# Side-chain swaps in a nanobody against an Hpt domain-containing protein

Target, an Hpt domain-containing protein from Streptosporangiaceae: MKFRAEMGIAFEGDLALLEPHLDDLMEQLLAIEDADKAVEDPDITASLASGEAMISMFLDVADLPEAAQKLVAVVRSAIHAIGDGTPGWDELARAVHEQCMAVRPADQALVDA

Starting nanobody: QVQLAETGGGLVQPGGARTLSCAASESIFSLILIGWYRQAPGKPRELVAEIFDDEAYPYGDSLKGRFTISRDNAANTVNLQMNNLAPEDTALYYCNAFKFDDYTLLQYWGQGTQVTVSS

In silico complex, binder last:
């Protein structure tokens, strides 16, 4: 079953510490899409007004709880994979966490639009 | 309204161990992404461990293998076992979980429990 999934991510402090790496994050999301057929059409939109980055994708999984766990796993894996050779990134990555999540059937997302 | 309550904090000596418990006001099986975070003074809140079973995307090293998260179904708690504690582990430790409200995930935090490792 295909789900449309969205999450806001924020660094608990100042998102400005994460913001320079949003292009790197997108590159890692695209690498995950290439490696995992369940993950489709990742996208990032930064919101300057809220200080958040918004991540969206489609997930082909069994149910809503599985889609929510998959969303978080994909985003955390992408953040971690920016990783090696970036000083202090492991600590920064652990301080980035999920906010403002929504997960719905892909046909239901079209109805709400 | 989900309520989360942490217990098990306190003063511990370096090299010591401690188990934290997060009790929920409803079944932990109705919650997802149940996890432990910590915040030391002057630092951002950081993820410590989470109940997570997606083997395709293993998330990072759990603080050098010293911390283990588990469920206790009989007690309806999620527990954090902390071993070989050091002064840098001194922090306020929070339980966090999400629950679906329709298609939105609502986030719930506990009040936190202080762990202080003597220096």
């Amino acid at each position: 079953m295909k789900f449309r999934a969205e999450m806001g991510i924020a660094f608990e402090g100042d998102l400005a510490l994460l913001e320079p790496h949003l292009d790197d994050l997108m590159e890692q999301l695209l690498a995950i899409e290439d490696a995992d057929k369940a993950v489709e059409d990742p996208d990032i939109t930064a919101s300057l007004a809220s200080g958040e980055a918004m991540i969206s994708m489609f997930l082909d999984v069994a149910d809503l709880p599985e889609a929510a766990q998959k969303l978080v796993a994909v985003v955390r894996s992408a953040i971690h994979a920016i990783g090696d050779g970036t000083p202090g990134w492991d600590e920064l990555a652990r301080a980035v966490h999920e906010q403002c999540m929504a997960v719905r059937p892909a046909d239901q997302a079209l109805v709400d639009a | 309204q989900v309520q989360l309550a942490e217990t098990g904090g306190g003063l511990v000596q370096p090299g010591g161990a401690r188990t934290l418990s997060c009790a929920a006001s409803e079944s932990i099986f109705s919650l997802i992404l149940i996890g432990w975070y910590r915040q030391a003074p002057g630092k951002p809140r950081e993820l410590v461990a989470e109940i997570f079973d997606d083997e395709a995307y293993p998330y990072g090293d759990s603080l050098k293998g010293r911390f283990t998260i588990s469920r206790d179904n009989a007690a309806n708690t999620v527990n954090l076992q902390m071993n070989n504690l050091a002064p840098e582990d001194t922090a306020l430790y929070y339980c966090n979980a999400f629950k679906f409200d329709d298609y939105t995930l609502l986030q719930y935090w506990g009040q936190g429990t202080q762990v202080t490792v003597s220096s």

The site combined a helical face of the target, running from Leu64 to Asp84, with a strand region that included Met101 to Pro105. All structures and binding effects here are model predictions, and experiments might show otherwise. Numbering is sequential along each chain, with no antibody scheme applied. Swapped residues belong to the nanobody, and their contact partners to the target.

## CDR2 and CDR3 across the site

The first variant combined D53S and Y57D. Asp53 had grazed Gln69, while Tyr57 had packed against target Ile32, Lys70, Ala73, Val74 and Ser77 and hydrogen-bonded to Asp36. Against the target, the variant was predicted to perform worse than the starting design. The pose shifted, Ser53 still grazed Gln69, and Asp57 found no steady partner. Losing the broad aromatic surface probably mattered most.

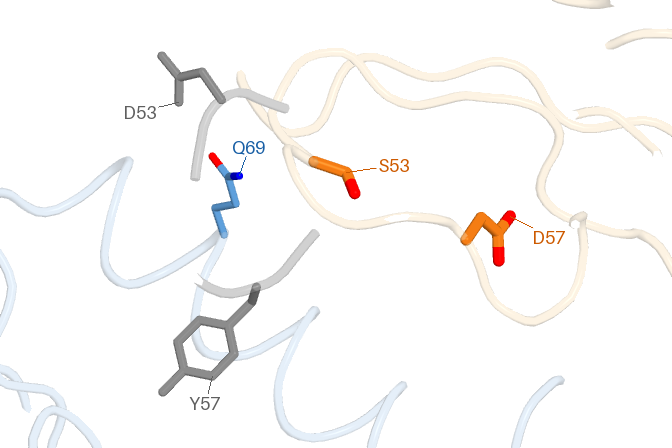
Y57D and D53S near target Gln69, with the old binder laid onto the new pose, old side chains in gray, new ones in orange and target residues in blue. Only one of the repeated predictions is pictured each time, with dashes for its possible hydrogen bonds; some don't hold up in repeat predictions, and the text doesn't count them.

D53L, Y59D and F100V came next. Asp53 had lain at the edge of Gln69, Tyr59 against Arg76, and Phe100 against Leu64, Pro65, Ala68 and Val103. In a word, predicted binding was worse, and by far. The variant could not be placed reliably, so no contacts explained the loss, although two aromatic packing groups had gone at once.

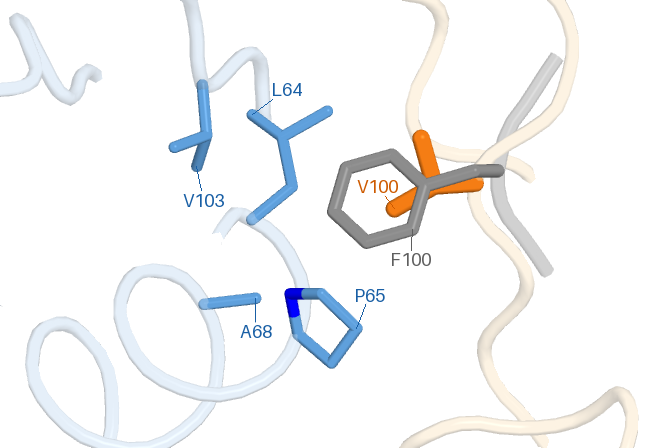
F100V, laid onto the earlier pose, with target Leu64, Pro65, Ala68 and Val103.

Another variant carried A56S, Y57E and L105I. Ala56 had lacked a steady partner, Tyr57 had made its broad contact, and Leu105 had held Met101 through packing and a backbone hydrogen bond. Given these swaps, the model expected greatly diminished binding. No dependable pose emerged. An acid replacing Tyr57 was again a suspect, though not tested alone.

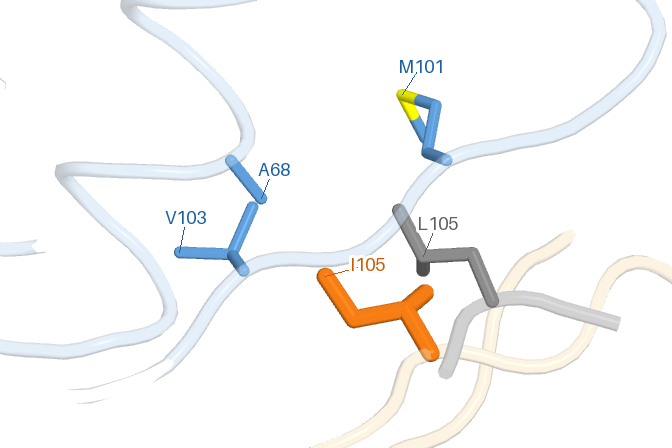
L105I beside target Ala68, Met101 and Val103.

## CDR3 between helix and strand

F98L and F100L replaced the rings that had rested on Met101 and on the Leu64 patch, respectively. Predicted binding after these swaps was improved, and this variant became the running best. In a shifted pose, Leu98 packed on Val72, and Leu100 kept Leu64, Pro65 and Ala68. Nanobody Ile32 gained packing and a backbone hydrogen bond with Gln69, while nanobody Tyr37 left His97 and packed on Arg76. The smaller, flexible leucines may have let the binder settle against the helix.

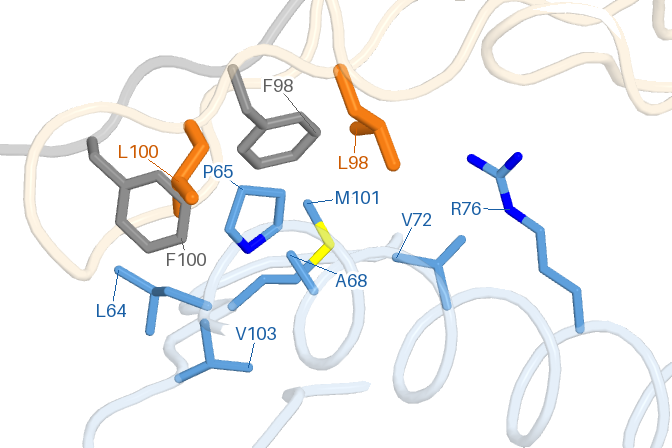
F100L and F98L among target Leu64, Pro65, Ala68, Val72 and Met101.

D102W was paired with Y103F. Asp102 had only brushed Leu64, whereas Tyr103 had packed on Leu64, Val103, Arg104 and Pro105 and bonded backbone to backbone with Val103. The call for predicted binding was sharply down. Without a trustworthy pose, the added tryptophan bulk and the missing hydroxyl both remained possible causes.

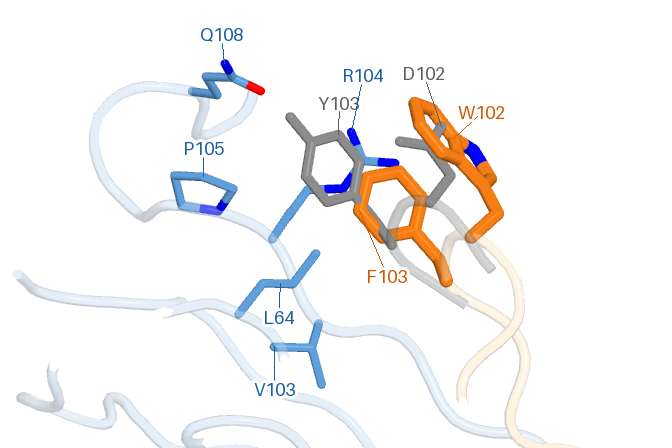
Y103F and D102W near target Leu64, Val103, Arg104 and Pro105.

T104I and L105I followed. Thr104 had skimmed Met101 and Ala102, and Leu105 had packed on Ala68 and Met101, retaining its backbone bond. The variant was predicted to outperform the running best, and both swaps were kept. The isoleucines made the same contacts, while nanobody Ile32 lost its packing on Gln69. The contacts did not explain the gain, but isoleucine favors an extended backbone, which may have suited pairing with the target strand.

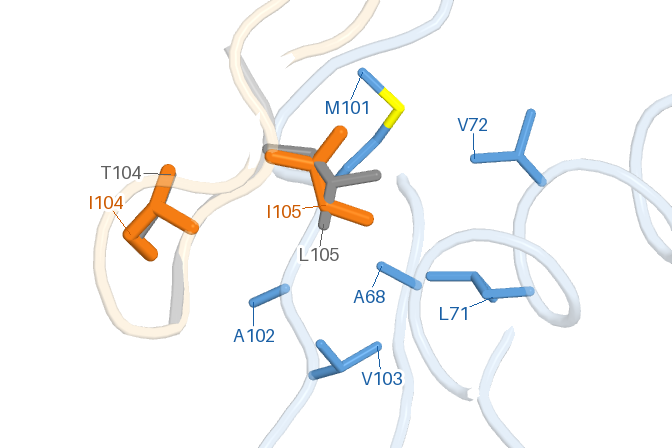
L105I and T104I beside target Ala68, Met101, Ala102 and Val103.

## The CDR loops along the helical face

F52Y, Y59R and L98I altered Phe52, which had packed on Gln69 and Ala73, Tyr59, which had by then only skirted Ser77, and Leu98, which had sat on Val72. The one-word forecast was worse. Arg59 hydrogen-bonded to Ser77 and Ile98 retained Val72, but Tyr52 lost Ala73. The new polar bond may not have repaid that lost packing.

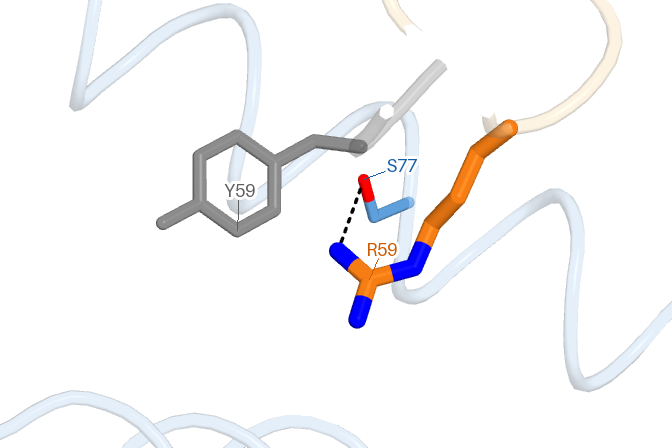
Y59R beside target Ser77, with the old binder laid onto the new pose.

L33N, L100V and I105V changed Leu33 on Val72, Leu100 on Leu64, Pro65 and Ala68, and Ile105 on Ala68 and Met101. The model expected much weaker binding. Asn33 barely reached Gln69 and Arg76, Val100 kept only Leu64, and Val105 lost Ala68. Arg76 also lost packing from nanobody Tyr37 and a hydrogen bond from nanobody Asn96. The valines were probably too short to cover the hydrophobic patch.

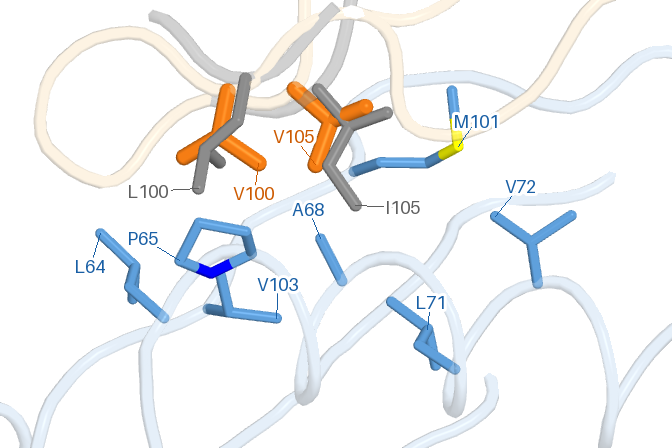
I105V and L100V with target Leu64, Pro65, Ala68 and Met101.

Y59L and Y103R replaced the tyrosine skirting Ser77 and the one spanning Leu64, Val103 to Pro105, and Gln108. Binding after these swaps was, by prediction, greatly reduced. The pose was too uncertain to read. Arginine brought positive charge near target Arg104, but its share of the loss was unknown.

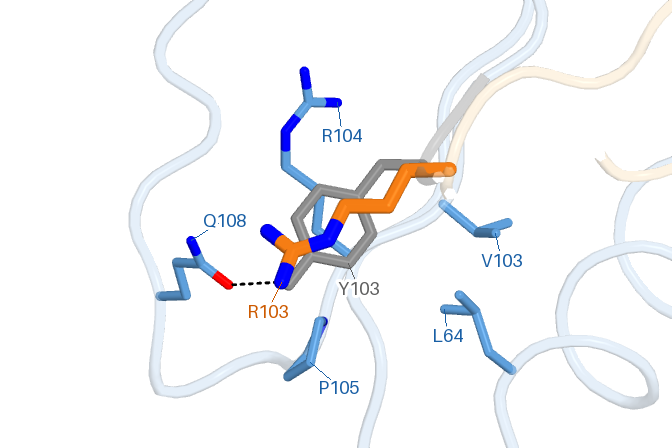
Y103R near target Leu64, Val103, Arg104, Pro105 and Gln108.

I32V, L33S and D53G were then combined. Nanobody Ile32 had packed on Ala68 and made a backbone hydrogen bond to Gln69, Leu33 had rested on Val72, and Asp53 had grazed Gln69. Here the call for predicted binding was up, and all three swaps entered the running best. Val32 packed on Ala68 and Gln69, while Ser33 and Gly53 barely met the target. Nanobody Phe52 now reached Val72, suggesting that smaller neighbors had made room for its ring.

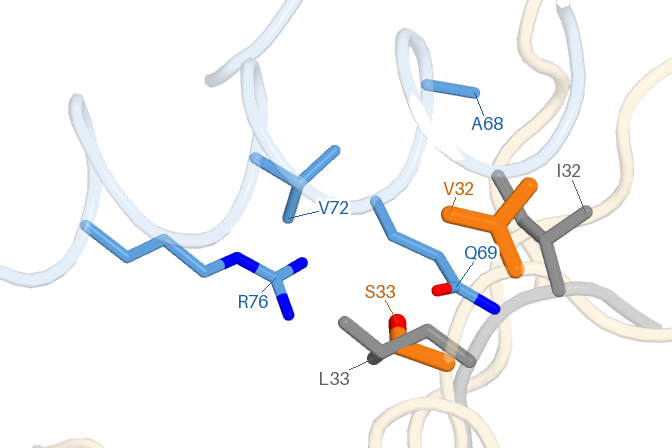
I32V and L33S facing target Ala68, Gln69, Val72 and Arg76.

## The strand edge and the Arg76 region

L98I, Y103E and I104L changed Leu98 on Val72 and Arg76, Tyr103 between Leu64 and the strand, and Ile104 at the fringe of Met101 and Ala102. The variant was predicted to perform far worse than the running best. Ile98 and Leu104 kept their predecessors' partners. Glu103 retained the backbone bond and formed a salt bridge with Arg104, but no longer packed on Leu64, Val103 or Pro105. Charge pairing seemed a poor substitute for that coverage.

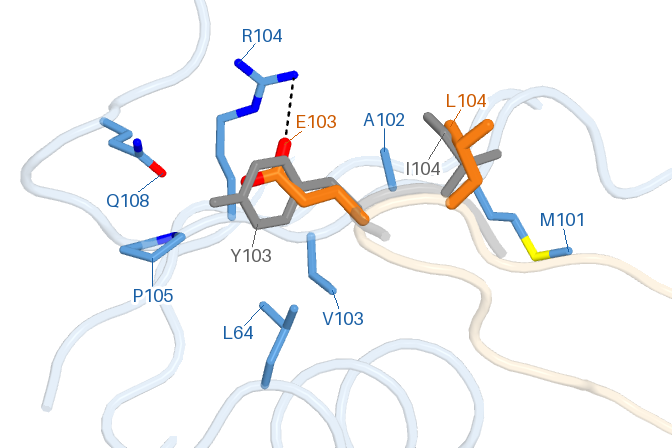
Y103E and I104L along target Leu64 and Met101 to Pro105.

V32M and L98W enlarged Val32, which had lain on Ala68 and Gln69, and Leu98, which had lain on Val72 and Arg76. Summed up briefly, the prediction was much worse. No reliable complex was obtained. Crowding against the helix was plausible, but could not be confirmed.

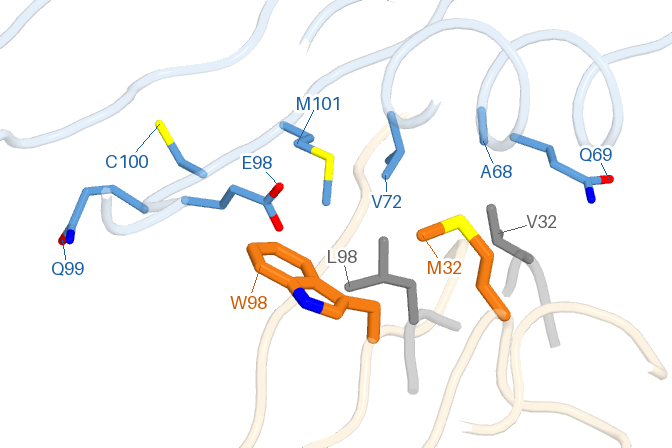
L98W and V32M near target Ala68, Gln69, Val72 and Met101.

E50D and Y103H modified the Glu50 salt bridge to Arg76 and the Tyr103 ring beside the strand. Given this pair, the model expected diminished binding. Asp50 kept the bridge, but the pose moved and Arg76 lost hydrogen bonds from nanobody Asn96 and Gln107. His103 packed on and hydrogen-bonded to Arg104, yet gave up packing on Leu64, Val103 and Pro105. Either shorter side chain could have been responsible.

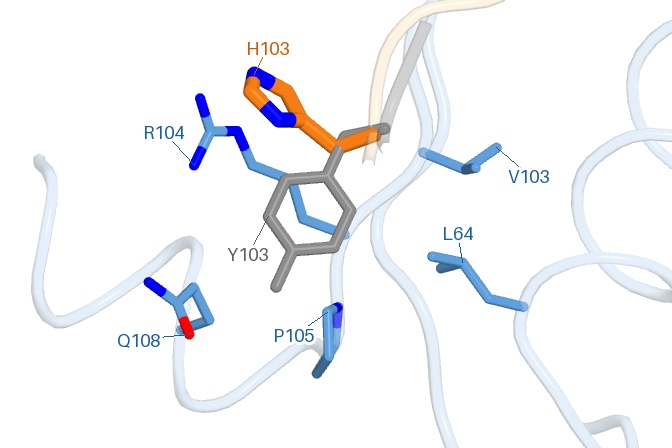
Y103H with target Leu64, Val103, Arg104 and Pro105.

V32L, S33D and F52T replaced Val32 on Ala68 and Gln69, Ser33 at the edge of Arg76, and Phe52 on Gln69, Val72 and Ala73. Modelled binding afterwards was strongly reduced. Leu32 kept the same partners, but Thr52 reached only Gln69. Asp33 formed a salt bridge with Arg76, while nanobody Asn96 and Gln107 lost their bonds to it. The acid may have displaced useful partners, and threonine likely left the helix undercovered.

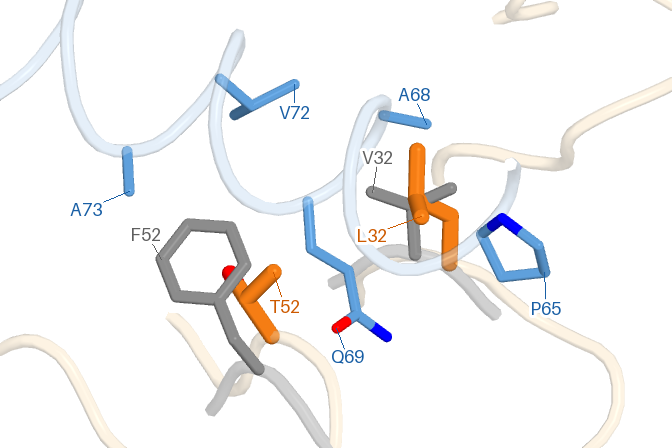
V32L and F52T facing target Ala68, Gln69, Val72 and Ala73.

## CDR3 from Arg76 to the Leu64 patch

N96P and L100F altered Asn96, hydrogen-bonded to Arg76, and Leu100, packed on Leu64, Pro65 and Ala68. The computed call was steeply down. Pro96 had no steady contact, nanobody Gln107 also released Arg76, and Phe100 missed Pro65. Proline could not supply the amide's hydrogen bond and may have distorted the loop's base.

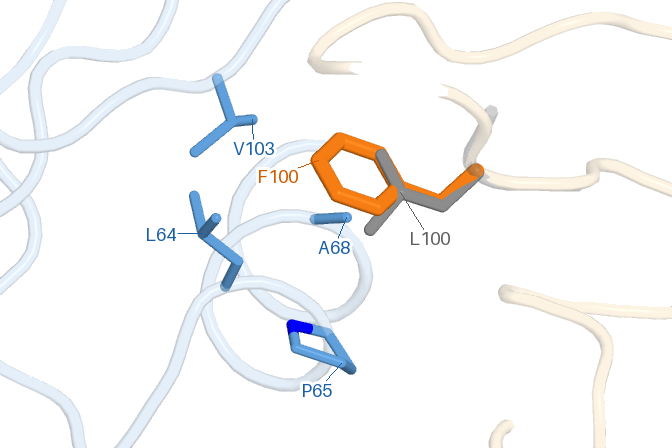
L100F against target Leu64, Pro65, Ala68 and Val103.

G53S and I104P changed residues that had only brushed Gln69 and the Met101–Ala102 pair, respectively. The variant was predicted to fall far below the running best. Both light contacts persisted, but nanobody Leu100 lost Pro65 and Ala68, and nanobody Asn96 lost Arg76. Proline may have reshaped CDR3, or serine may have restricted CDR2.

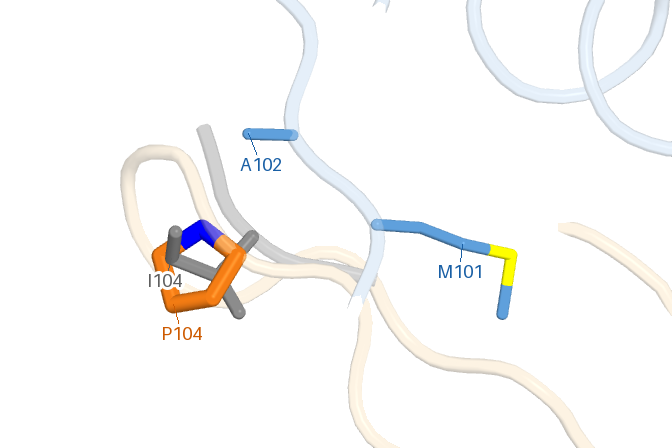
I104P beside target Met101 and Ala102.

N96L, L100I and I104V revisited Asn96 at Arg76, Leu100 on the Leu64 patch, and Ile104 beside Met101 and Ala102. The short verdict on predicted binding was far worse. Leu96 found no steady partner, Ile100 missed Pro65, and Val104 remained peripheral. Nanobody Gln107 moved from Arg76 to Glu98 and Met101. As with N96P, loss of the polar contacts to Arg76 was a likely contributor.

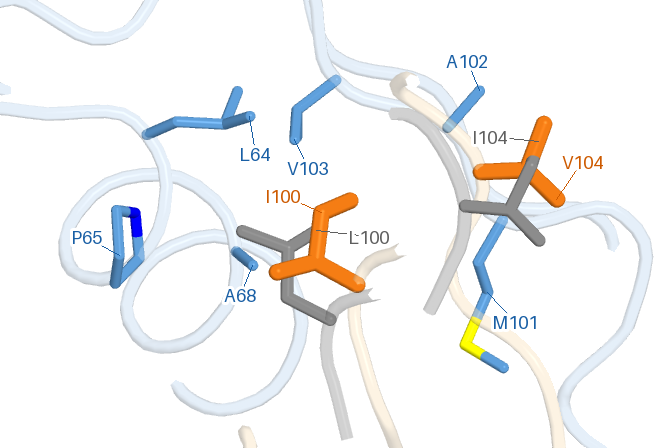
L100I and I104V with target Leu64, Pro65, Ala68, Met101 and Ala102.

S33K, F52I and Y103R replaced Ser33 near Arg76, Phe52 on Gln69, Val72 and Ala73, and Tyr103 between Leu64 and the strand. The model expected essentially unaltered binding, and the running best stayed. In a shifted pose, Lys33 grazed Val72 and Glu98, Ile52 kept the ring's partners, and Arg103 retained the backbone bond and packed on Arg104. Arg76 lost its bonds to nanobody Glu50, Asn96 and Gln107, while nanobody Tyr37 gained one to Glu98. The contacts did not readily explain the tie, which showed that neither Tyr103 nor those Arg76 bonds were indispensable in every pose.

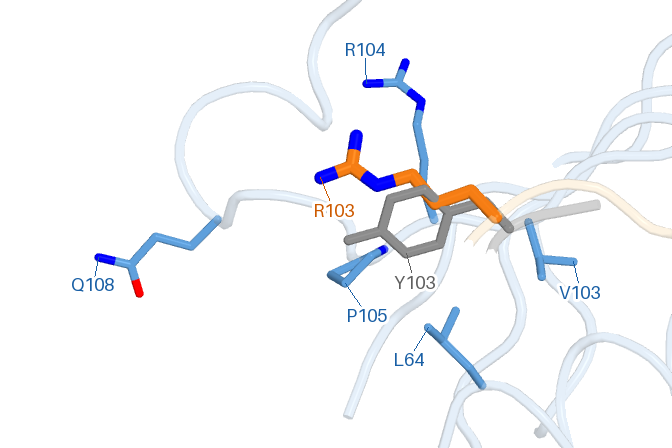
Y103R alongside target Leu64, Val103, Arg104 and Pro105.

## The resulting interface

The best design carried I32V, L33S, D53G, F98L, F100L, T104I and L105I. It was predicted to bind far better than the start, with a confidently modelled interface.

Final nanobody: QVQLAETGGGLVQPGGARTLSCAASESIFSLVSIGWYRQAPGKPRELVAEIFGDEAYPYGDSLKGRFTISRDNAANTVNLQMNNLAPEDTALYYCNALKLDDYIILQYWGQGTQVTVSS

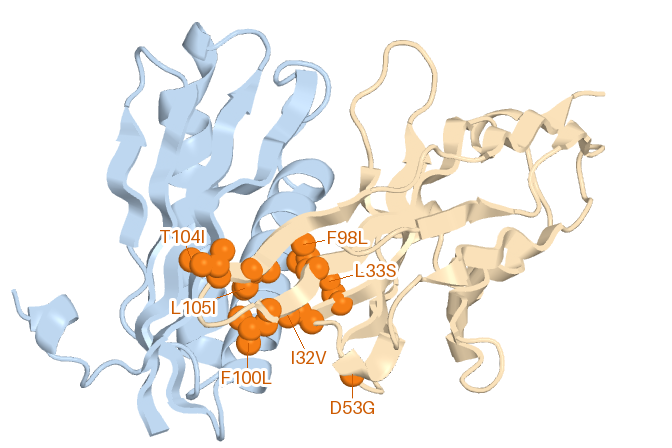
The final complex, with the target in pale blue, the binder in pale orange and side chains that differ from the start as orange spheres.

Every variant combined swaps, so individual preferences remained inferences. On the helical face, the predictions favored close hydrophobic packing: binder Val32 on Ala68 and Gln69, Phe52 on Val72 and Ala73, Leu98 on Val72, and Leu100 on Leu64, Pro65 and Ala68, with small residues at binder positions 33 and 53. Along the target strand, they favored backbone pairing through binder Tyr103 and Ile105, with Ile104 between them and the tyrosine ring reaching Leu64 and Pro105. Around target Arg76, they favored an acid at binder position 50 and hydrogen-bonding side chains at 37, 96 and 107.

The predictions weighed against proline in CDR3, valine at binder positions 100 and 105, added bulk at 32 and 98, and trading hydrophobic coverage for a new salt bridge.